Researcher: A tyrosine sits on a loop at this site, near a stretch of hydrophobic strand residues edged with charges. The target is Rpo8, a subunit of the DNA-directed RNA polymerase of Acidianus, and the binder is a 65-residue minibinder.

Target: MQSNTTEFKEDGIVNSIEAGALRDLYIVKINTDNINISLDVTRQINIFNKDEKVTIIISRTRPNFTDNDFCGQGYIVTEKKSDHGYVTIISLYGLIVRIESQQSFINKYGFNIMDHVYFCAIKS

Starting design: GKKKKYYVIAVKIFNGDDVLDENSNPELKYPPSNKLSKSFLKGLADRLAEEVGKKVEVSLKLVEE

Structure prediction before any mutation:
Amino acid sequence: MQSNTTEFKEDGIVNSIEAGALRDLYIVKINTDNINISLDVTRQINIFNKDEKVTIIISRTRPNFTDNDFCGQGYIVTEKKSDHGYVTIISLYGLIVRIESQQSFINKYGFNIMDHVYFCAIKS
Amino acid sequence: GKKKKYYVIAVKIFNGDDVLDENSNPELKYPPSNKLSKSFLKGLADRLAEEVGKKVEVSLKLVEE
Repeated sequence: MQSNTTEFKEDGIVNSIEAGALRDLYIVKINTDNINISLDVTRQINIFNKDEKVTIIISRTRPNFTDNDFCGQGYIVTEKKSDHGYVTIISLYGLIVRIESQQSFINKYGFNIMDHVYFCAIKS
Repeated sequence: GKKKKYYVIAVKIFNGDDVLDENSNPELKYPPSNKLSKSFLKGLADRLAEEVGKKVEVSLKLVEE
């Protein structure tokens, strides 16, 4: 079943892949028109390359994806207001998706704290 | 076919003494030959706990299919 009014879907570009604070943890930075994403990956599950185009989907329903794509289940654990906008945290069960946006992500796209969602980056 | 073994990361997030959420990610599978260490899992738990302001425990769960 396709998502209705709460789905986020935007094209983005992998800006960088940086070493994280933990050994074997990497941070994939992805930019879309409306949000900036910092995505935790481990070396074992990383499919990203710098400057690669991806479609970002954040949805309550499972989207179509293949072995070439990154998809994780998770939930929206909190959203914090900062001096420069909003930071929304999705936990992919230990791995963190950090979303920076000018407006509240959950309000703008119709999500709630502790919604269970899929976070996917689809390669085109 | 033959059964496959892999690990998934399981997470508990607490609100005081109550478990707020307990689940694991079936989409992110870790091979048995490259098992994540306890210190790495603690690191993940500490990072998530800092972000959400709640106690977090992280563990590995073995799955056989």

How do they meet?

Modeller: Every structure and outcome here is a prediction, with no binding measurements behind it. That tyrosine, the target's Tyr93, contacts the binder's strands and the long loop after them. The binder's helix lies across the target's Leu22, Leu25 and Ile96, with salt bridges alongside.

Researcher: Taking the start as our working design, the first trial edits the binder's leucine 20 to threonine, proline 26 to methionine and phenylalanine 40 to alanine. What do the old residues touch?

Modeller: On the target, they respectively graze Met114, contact Gln73, and cover Leu22, Leu25 and Thr42. The variant comes out behind in the prediction, without a reliable pose. Removing the ring may uncover a hydrophobic patch, though any of the edits could be responsible.

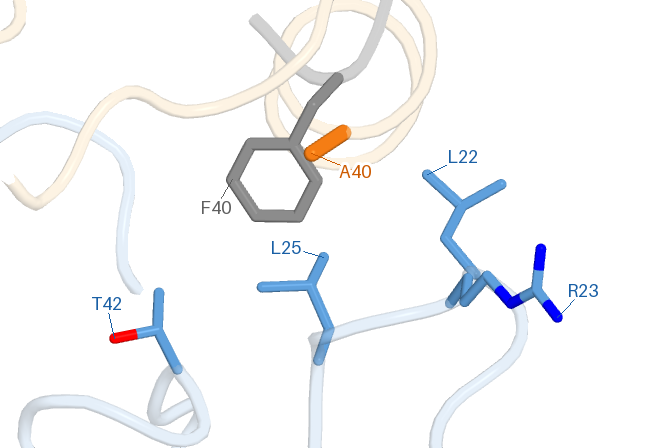
Phenylalanine 40 to alanine near Leu22, Leu25 and Thr42, with the old side chain gray, the new one orange and target residues blue. Only one of the repeated predictions is pictured each time, with dashes for its possible hydrogen bonds; some don't hold up in repeat predictions, and the text doesn't count them.

Researcher: What about tyrosine 30 to phenylalanine with phenylalanine 40 to isoleucine?

Modeller: Tyr30 rests on the target's Thr42 and Ile45, and Phe40 on the patch just described. The prediction is about level, so neither edit stays. Phe30 meets the target's Gln44 and Ile45, while Ile40 only brushes residues 22 to 24. The binder's Leu36 picks up the target's Thr42, perhaps compensating.

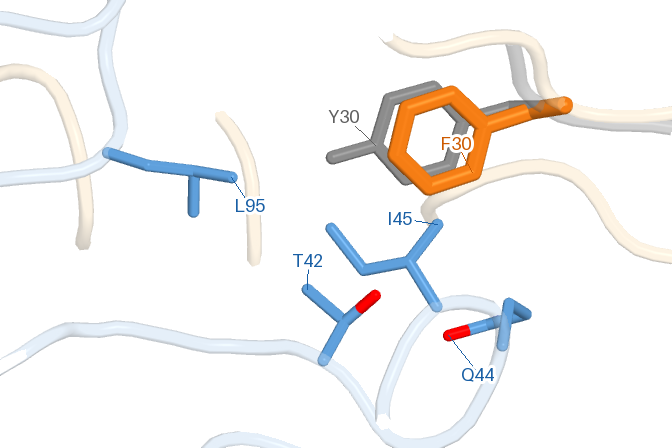
Tyrosine 30 to phenylalanine beside the target's Thr42, Gln44 and Ile45.

Researcher: And arginine 47 to glutamate with glutamate 51 to aspartate?

Modeller: Arg47 lies along the target's Leu22, Leu25 and Ile96 and pairs with its Asp40. Glu51 bridges to the target's Lys80 and Arg98 and touches Ile89. This pair falls behind in the prediction, with no dependable pose. Glutamate would probably repel Asp40, and the shorter aspartate may not reach its partners.

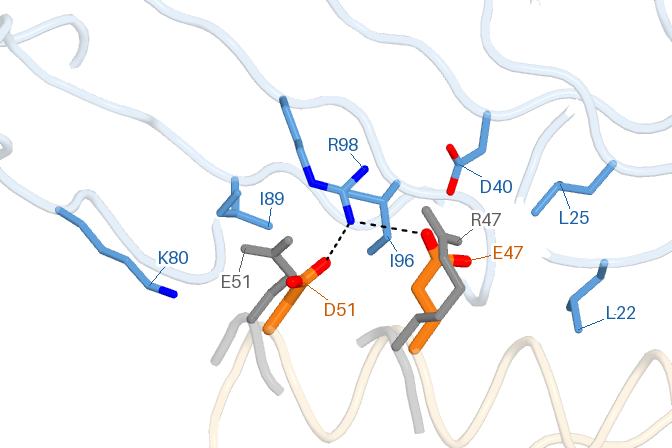
Arginine 47 to glutamate and glutamate 51 to aspartate, with the target's Asp40, Lys80 and Arg98.

Researcher: Next is asparagine 23 to methionine, leucine 36 to lysine and arginine 47 to histidine.

Modeller: Asn23 contacts the target's Tyr93, Leu36 grazes its Gln44, and Arg47 holds the salt bridge to its Asp40. The prediction puts this behind, and the placement is uncertain. Histidine is shorter than arginine and mostly neutral, so it may lose the bridge, but its effect is not isolated.

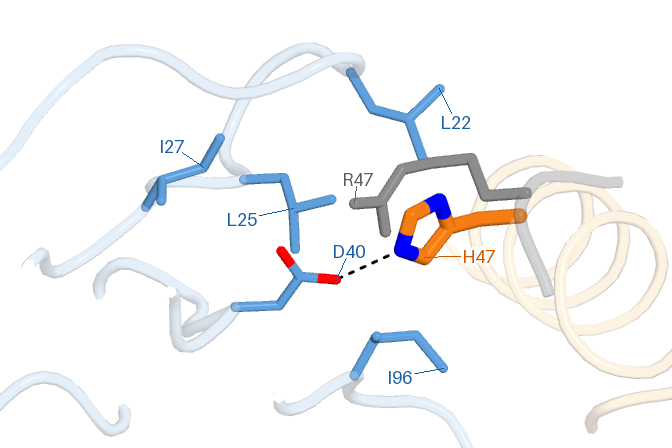
Arginine 47 to histidine near the target's Leu25, Asp40 and Ile96.

Researcher: How do isoleucine 9 to tryptophan and arginine 47 to valine fare?

Modeller: Ile9 just brushes the target's Tyr93, while Arg47 spans its leucines and Asp40. They come out behind in the prediction, with no trustworthy pose. Valine offers neither arginine's reach nor its charge, and the bulky tryptophan could also interfere.

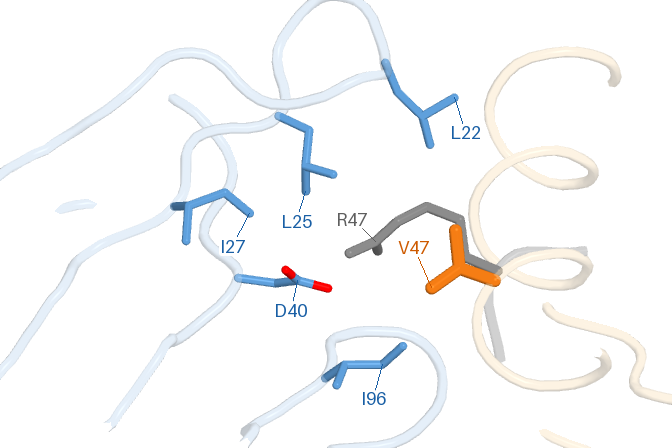
Arginine 47 to valine, overlaid on the earlier pose, with the target's Leu22, Leu25 and Asp40.

Researcher: What happens with serine 24 to asparagine and glutamate 27 to aspartate?

Modeller: Ser24 skims the target's Tyr93, and Glu27 pairs with its Arg62 and touches Gln73. The predicted result is essentially unchanged, and the working design stands. Asn24 still skims the tyrosine and Asp27 keeps the salt bridge, so either acid seems to serve.

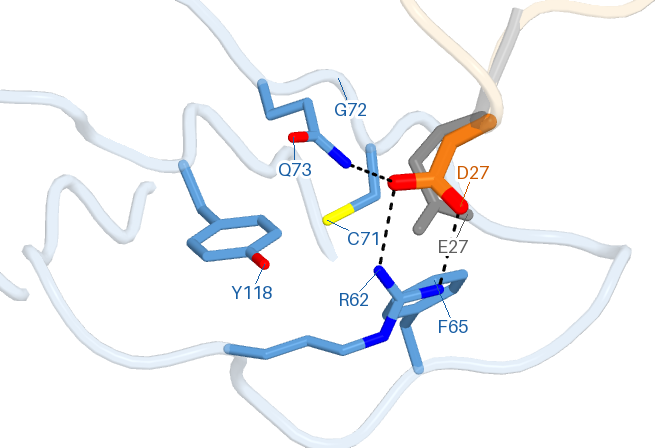
Glutamate 27 to aspartate beside the target's Arg62 and Gln73.

Researcher: And glutamate 27 to histidine with lysine 42 to serine?

Modeller: Glu27 has that Arg62 bridge, while the binder's Lys42 makes no lasting contact. This variant comes out ahead in the prediction and becomes the working design. His27 gives up the bridge, lies against the target's Phe65 and Gln73, and hydrogen bonds to Gln73. The binder's Asn25 gains a hydrogen bond to the target's Leu92 backbone. A polar ring may suit this mixed surface, although Ser42, still out of contact, could contribute indirectly.

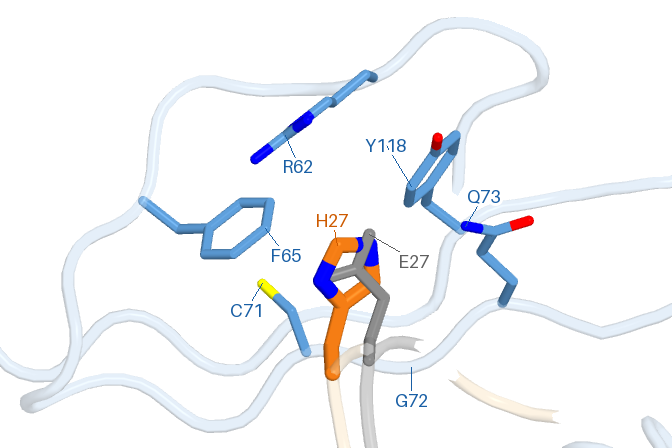
Glutamate 27 to histidine among the target's Arg62, Phe65 and Gln73.

Researcher: Then aspartate 21 to valine and glycine 43 to alanine?

Modeller: Asp21 has no regular partner, and Gly43, in the helix, lightly touches the target's Leu22. The prediction leaves this far behind, without a credible pose. An added methyl might crowd Leu22, but the two edits cannot be separated here.

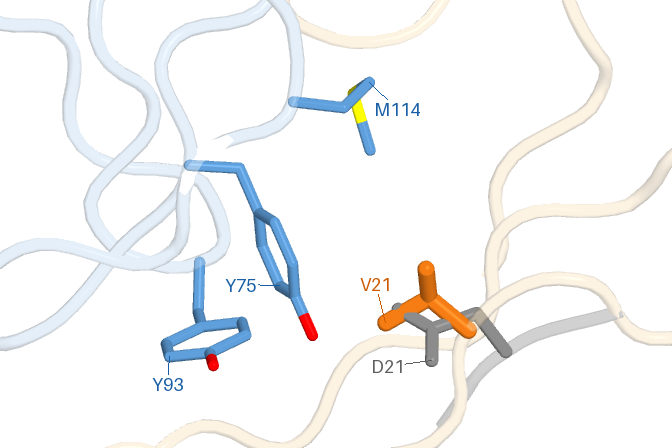
Aspartate 21 to valine near the target's Tyr75, Tyr93 and Met114.

Researcher: What of glycine 16 to aspartate with asparagine 23 to glutamate?

Modeller: Gly16 is in a loop free of steady contacts, and Asn23 leans on the target's Tyr93. In the prediction, the pair comes out behind. Asp16 finds no partner, while the Glu23 backbone hydrogen bonds to Tyr93. The binder's Asn25 and His27 lose their newly gained hydrogen bonds, which may outweigh that.

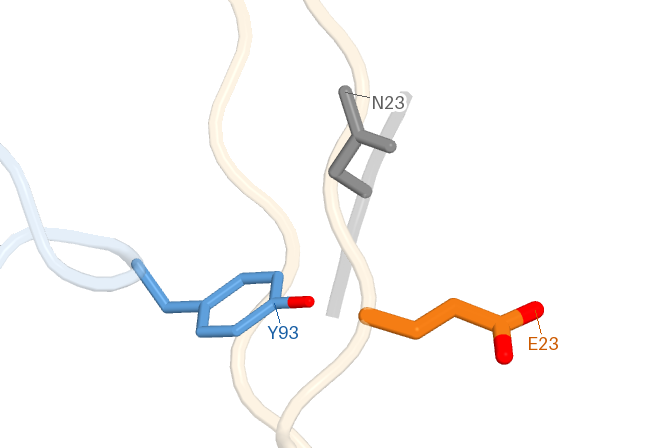
Asparagine 23 to glutamate beside the target's Tyr93.

Researcher: Suppose aspartate 21 to valine, asparagine 23 to glutamate and glycine 43 to alanine come together.

Modeller: Beforehand, Asp21 is free, Asn23 meets the target's Tyr93, and Gly43 grazes its Leu22. The combination lands behind in the prediction. In a shifted pose, Val21 reaches the target's Tyr75 and Met114, Glu23 both tyrosines, and Ala43 Leu22, but the same loop hydrogen bonds disappear. The deficit is smaller than with Val21 and Ala43 alone, so Glu23 appears to help in this setting.

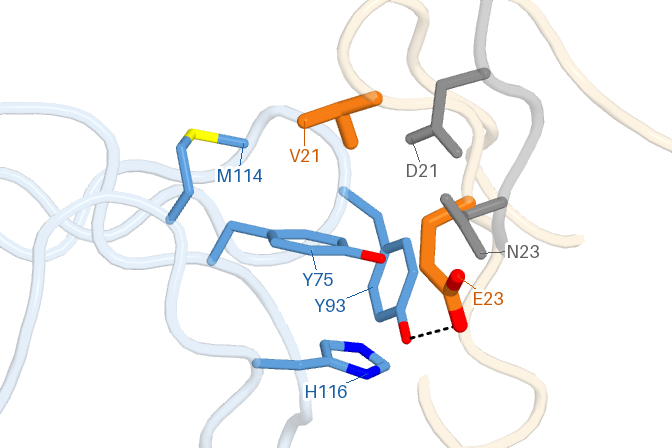
Aspartate 21 to valine and asparagine 23 to glutamate, with the target's Tyr75, Tyr93 and Met114.

Researcher: How about aspartate 21 to valine, serine 24 to aspartate and leucine 36 to proline?

Modeller: Asp21 lacks a partner, Ser24 skims the target's Tyr93, and Leu36 now rests on its Thr42. The prediction puts this ahead, and all three edits carry forward. Val21 and Pro36 make no steady contact, and Asp24 only grazes the tyrosine. The pose shifts, bringing the binder's Leu20 onto the target's Met114 and the binder's Leu44 onto its Leu22. That reseating may matter, since the edited residues' contacts do not explain the gain.

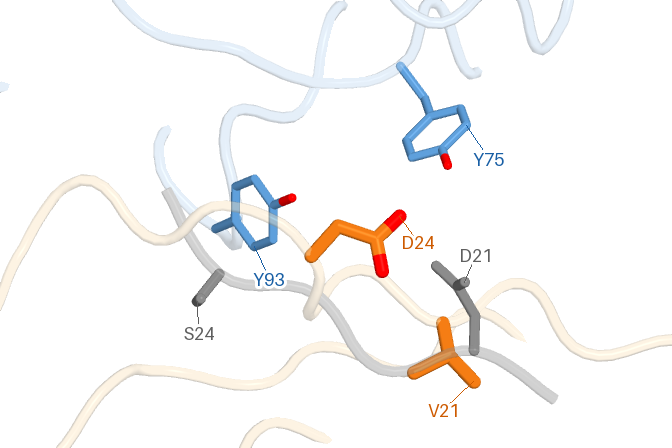
Aspartate 21 to valine and serine 24 to aspartate, near the target's Tyr75 and Tyr93.

Researcher: Next come glutamate 22 to aspartate and leucine 48 to glutamine.

Modeller: Glu22 has no stable contact, while Leu48 sits against the target's Ser91 and Ile96. This comes out far behind in the prediction. Asp22 stays free, and Gln48 hydrogen bonds to Ser91 and touches Gly94 and Ile96. The binder's Arg47 slips off the target's Leu22 and Leu25. One hydrogen bond probably cannot repay putting an amide on this greasy surface.

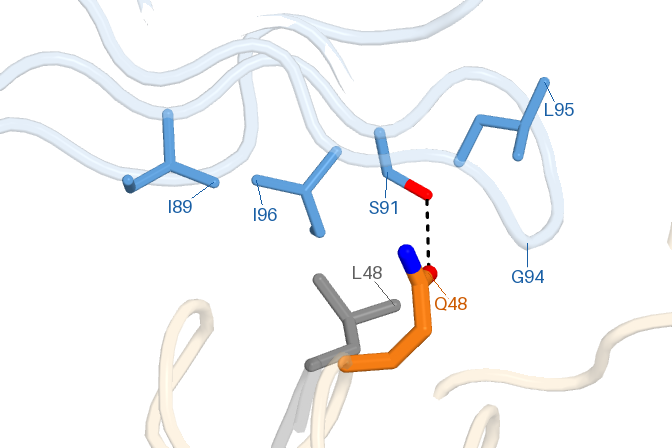
Leucine 48 to glutamine against the target's Ser91, Gly94 and Ile96.

Researcher: And asparagine 23 to glutamate with asparagine 34 to glutamine?

Modeller: In the current pose, Asn23 only grazes the target's Tyr93 and Asn34 has no steady partner. The pair moves ahead in the prediction and joins the working design. Glu23 lies against Tyr93 and hydrogen bonds to its backbone and to the target's Ser91, while Gln34 stays free. Glutamate's extra reach is the likelier cause, though its earlier trials suggest that context matters.

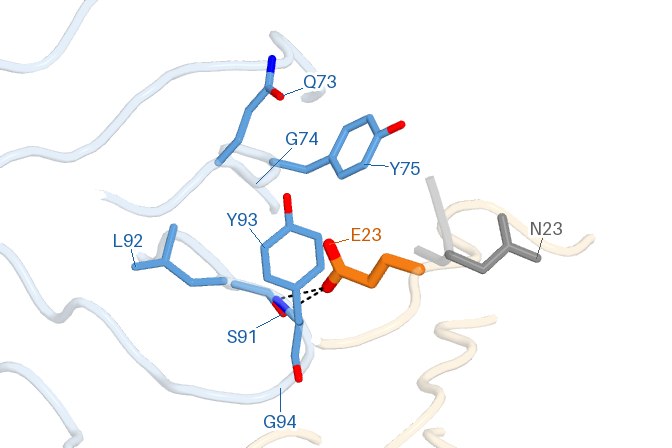
Asparagine 23 to glutamate with the target's Ser91 and Tyr93.

Researcher: What follows from aspartate 24 to serine and glycine 43 to alanine?

Modeller: Asp24 brushes the target's Tyr93, and Gly43 its Leu22. The variant ends up far behind in the prediction. Ser24 still brushes the tyrosine, Ala43 presses on Leu22, and the binder's Glu23 loses its bond to the target's Ser91. The methyl may nudge the binder out of position, though losing Asp24 could also matter.

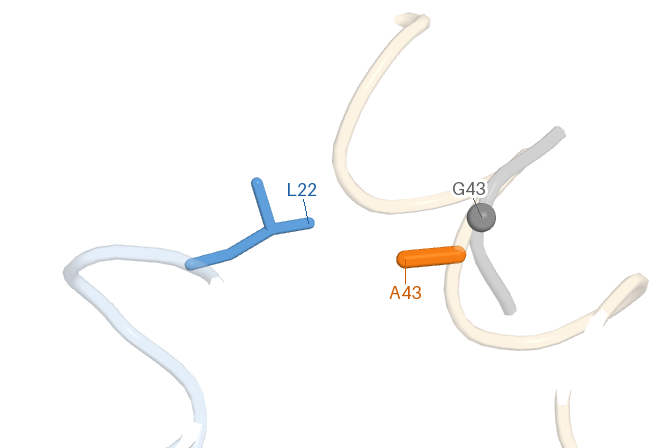
Glycine 43 to alanine beside the target's Leu22.

Researcher: And aspartate 24 to serine and glycine 43 to alanine, plus serine 33 to glycine?

Modeller: The first two start from those same light contacts, and Ser33 has no lasting one. The prediction has this behind, by a smaller margin. Ala43 again meets the target's Leu22, and the binder's Glu23 loses its bonds to both Ser91 and Tyr93. Gly33 has no steady partner, so contacts do not explain why it softens the loss.

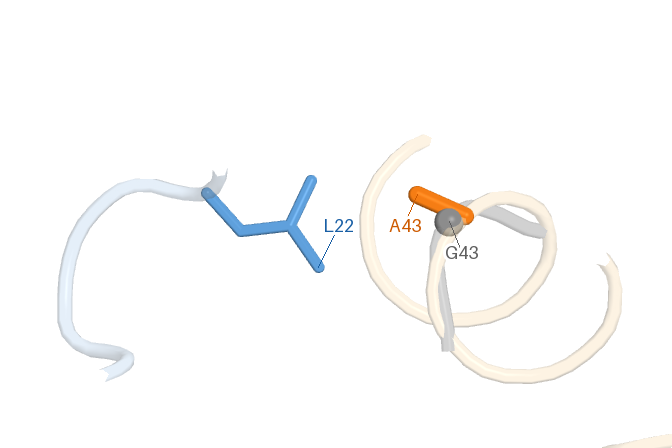
Glycine 43 to alanine, with the target's Leu22 drawn.

Researcher: What about glutamate 23 to tyrosine and histidine 27 to proline?

Modeller: Glu23 bonds to the target's Ser91 and Tyr93, and His27 now bonds to its Cys71 backbone. Together the edits come out far behind in the prediction. Tyr23 merely skims Tyr93, Pro27 touches the target's Ile45 and Tyr93, and the binder's Val21 leaves the target's Tyr75 and Met114. The added packing apparently cannot replace the original hydrogen bonds.

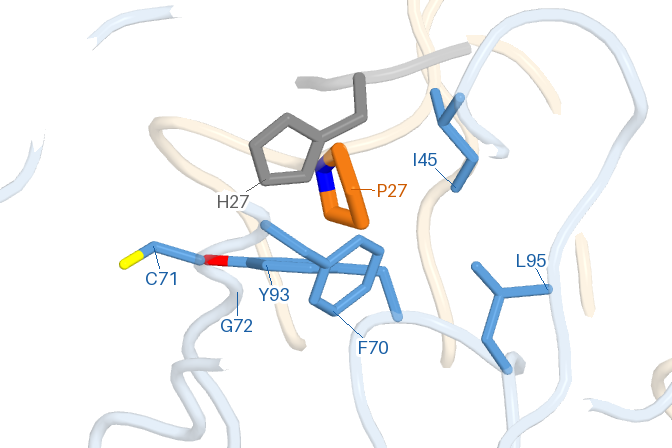
Histidine 27 to proline near the target's Ile45, Cys71 and Tyr93.

Researcher: Now proline 26 to isoleucine, arginine 47 to threonine and leucine 48 to asparagine?

Modeller: Pro26 rests on the target's Tyr93, Arg47 spans its leucines and Asp40, and Leu48 covers its Ser91 and Ile96. This falls far behind in the prediction, with no reliable placement. Short polar residues on the helix probably sacrifice both hydrophobic cover and the salt bridge, and losing proline may loosen the loop.

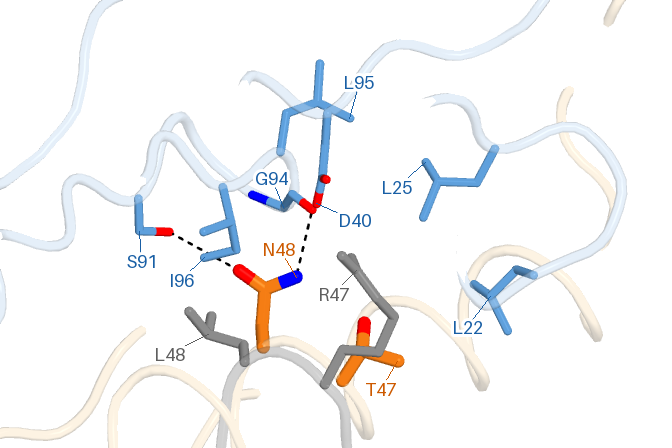
Arginine 47 to threonine and leucine 48 to asparagine, with the target's Asp40, Ser91 and Ile96.

Researcher: And asparagine 25 to phenylalanine with histidine 27 to proline?

Modeller: Asn25 contacts the target's Tyr93, and His27 its Cys71 backbone. The prediction places the pair far behind. Phe25 only grazes Tyr93, Pro27 rests on it, and the binder's Val21 again leaves the target's Tyr75 and Met114. The same rearrangement in both Pro27 variants points toward proline, which cannot donate a hydrogen bond and may reshape the loop.

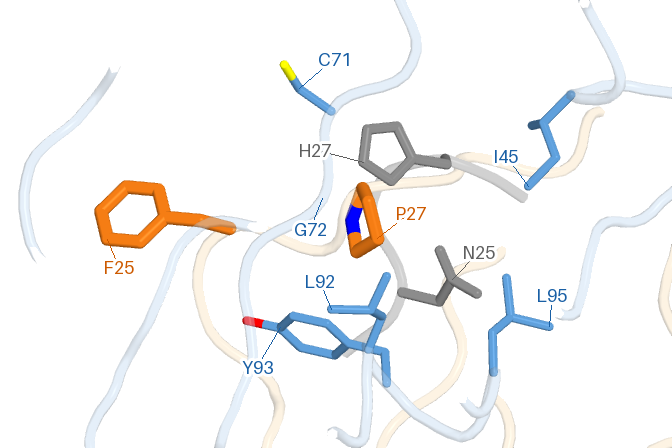
Asparagine 25 to phenylalanine and histidine 27 to proline, near the target's Cys71 and Tyr93.

Researcher: Which design is best overall?

Modeller: The working design carrying Val21, Glu23, Asp24, His27, Gln34, Pro36 and Ser42. It comes out far ahead of the start in the prediction, with a confidently modelled interface.

Final design: GKKKKYYVIAVKIFNGDDVLVEEDNPHLKYPPSQKPSKSFLSGLADRLAEEVGKKVEVSLKLVEE

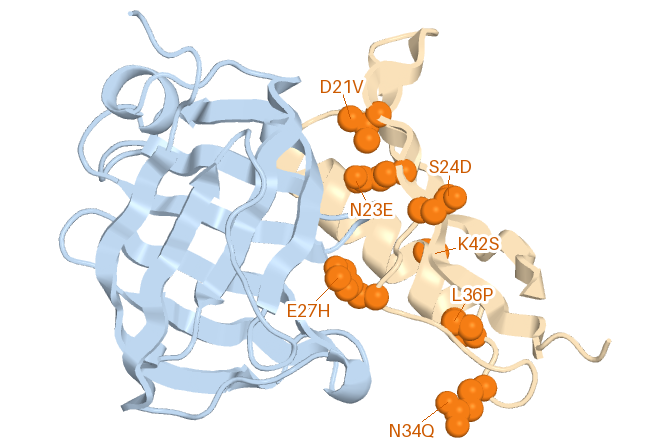
The final complex, with the target pale blue, the binder pale orange and side chains that differ from the start as orange spheres.

Researcher: So what does this target want from a binder?

Modeller: On the binder's helix, the predictions favor a long positive side chain at 47 for the target's Asp40, glutamate at 51 for its Lys80 and Arg98, and a hydrophobic residue at 48 over its Ile96. Position 40 seems to accept phenylalanine or isoleucine near the target's Leu22. On the binder's strand and loop, they favor hydrophobic residues at 20 and 21 toward the target's Met114 and Tyr75, glutamate at 23 for its Ser91 and Tyr93, and histidine at 27 for its Cys71 backbone. These preferences are inferred from combined edits. With that caution, the predictions argue against replacing the binder's Arg47, putting an amide at 48, enlarging Gly43 to alanine or placing proline at 27.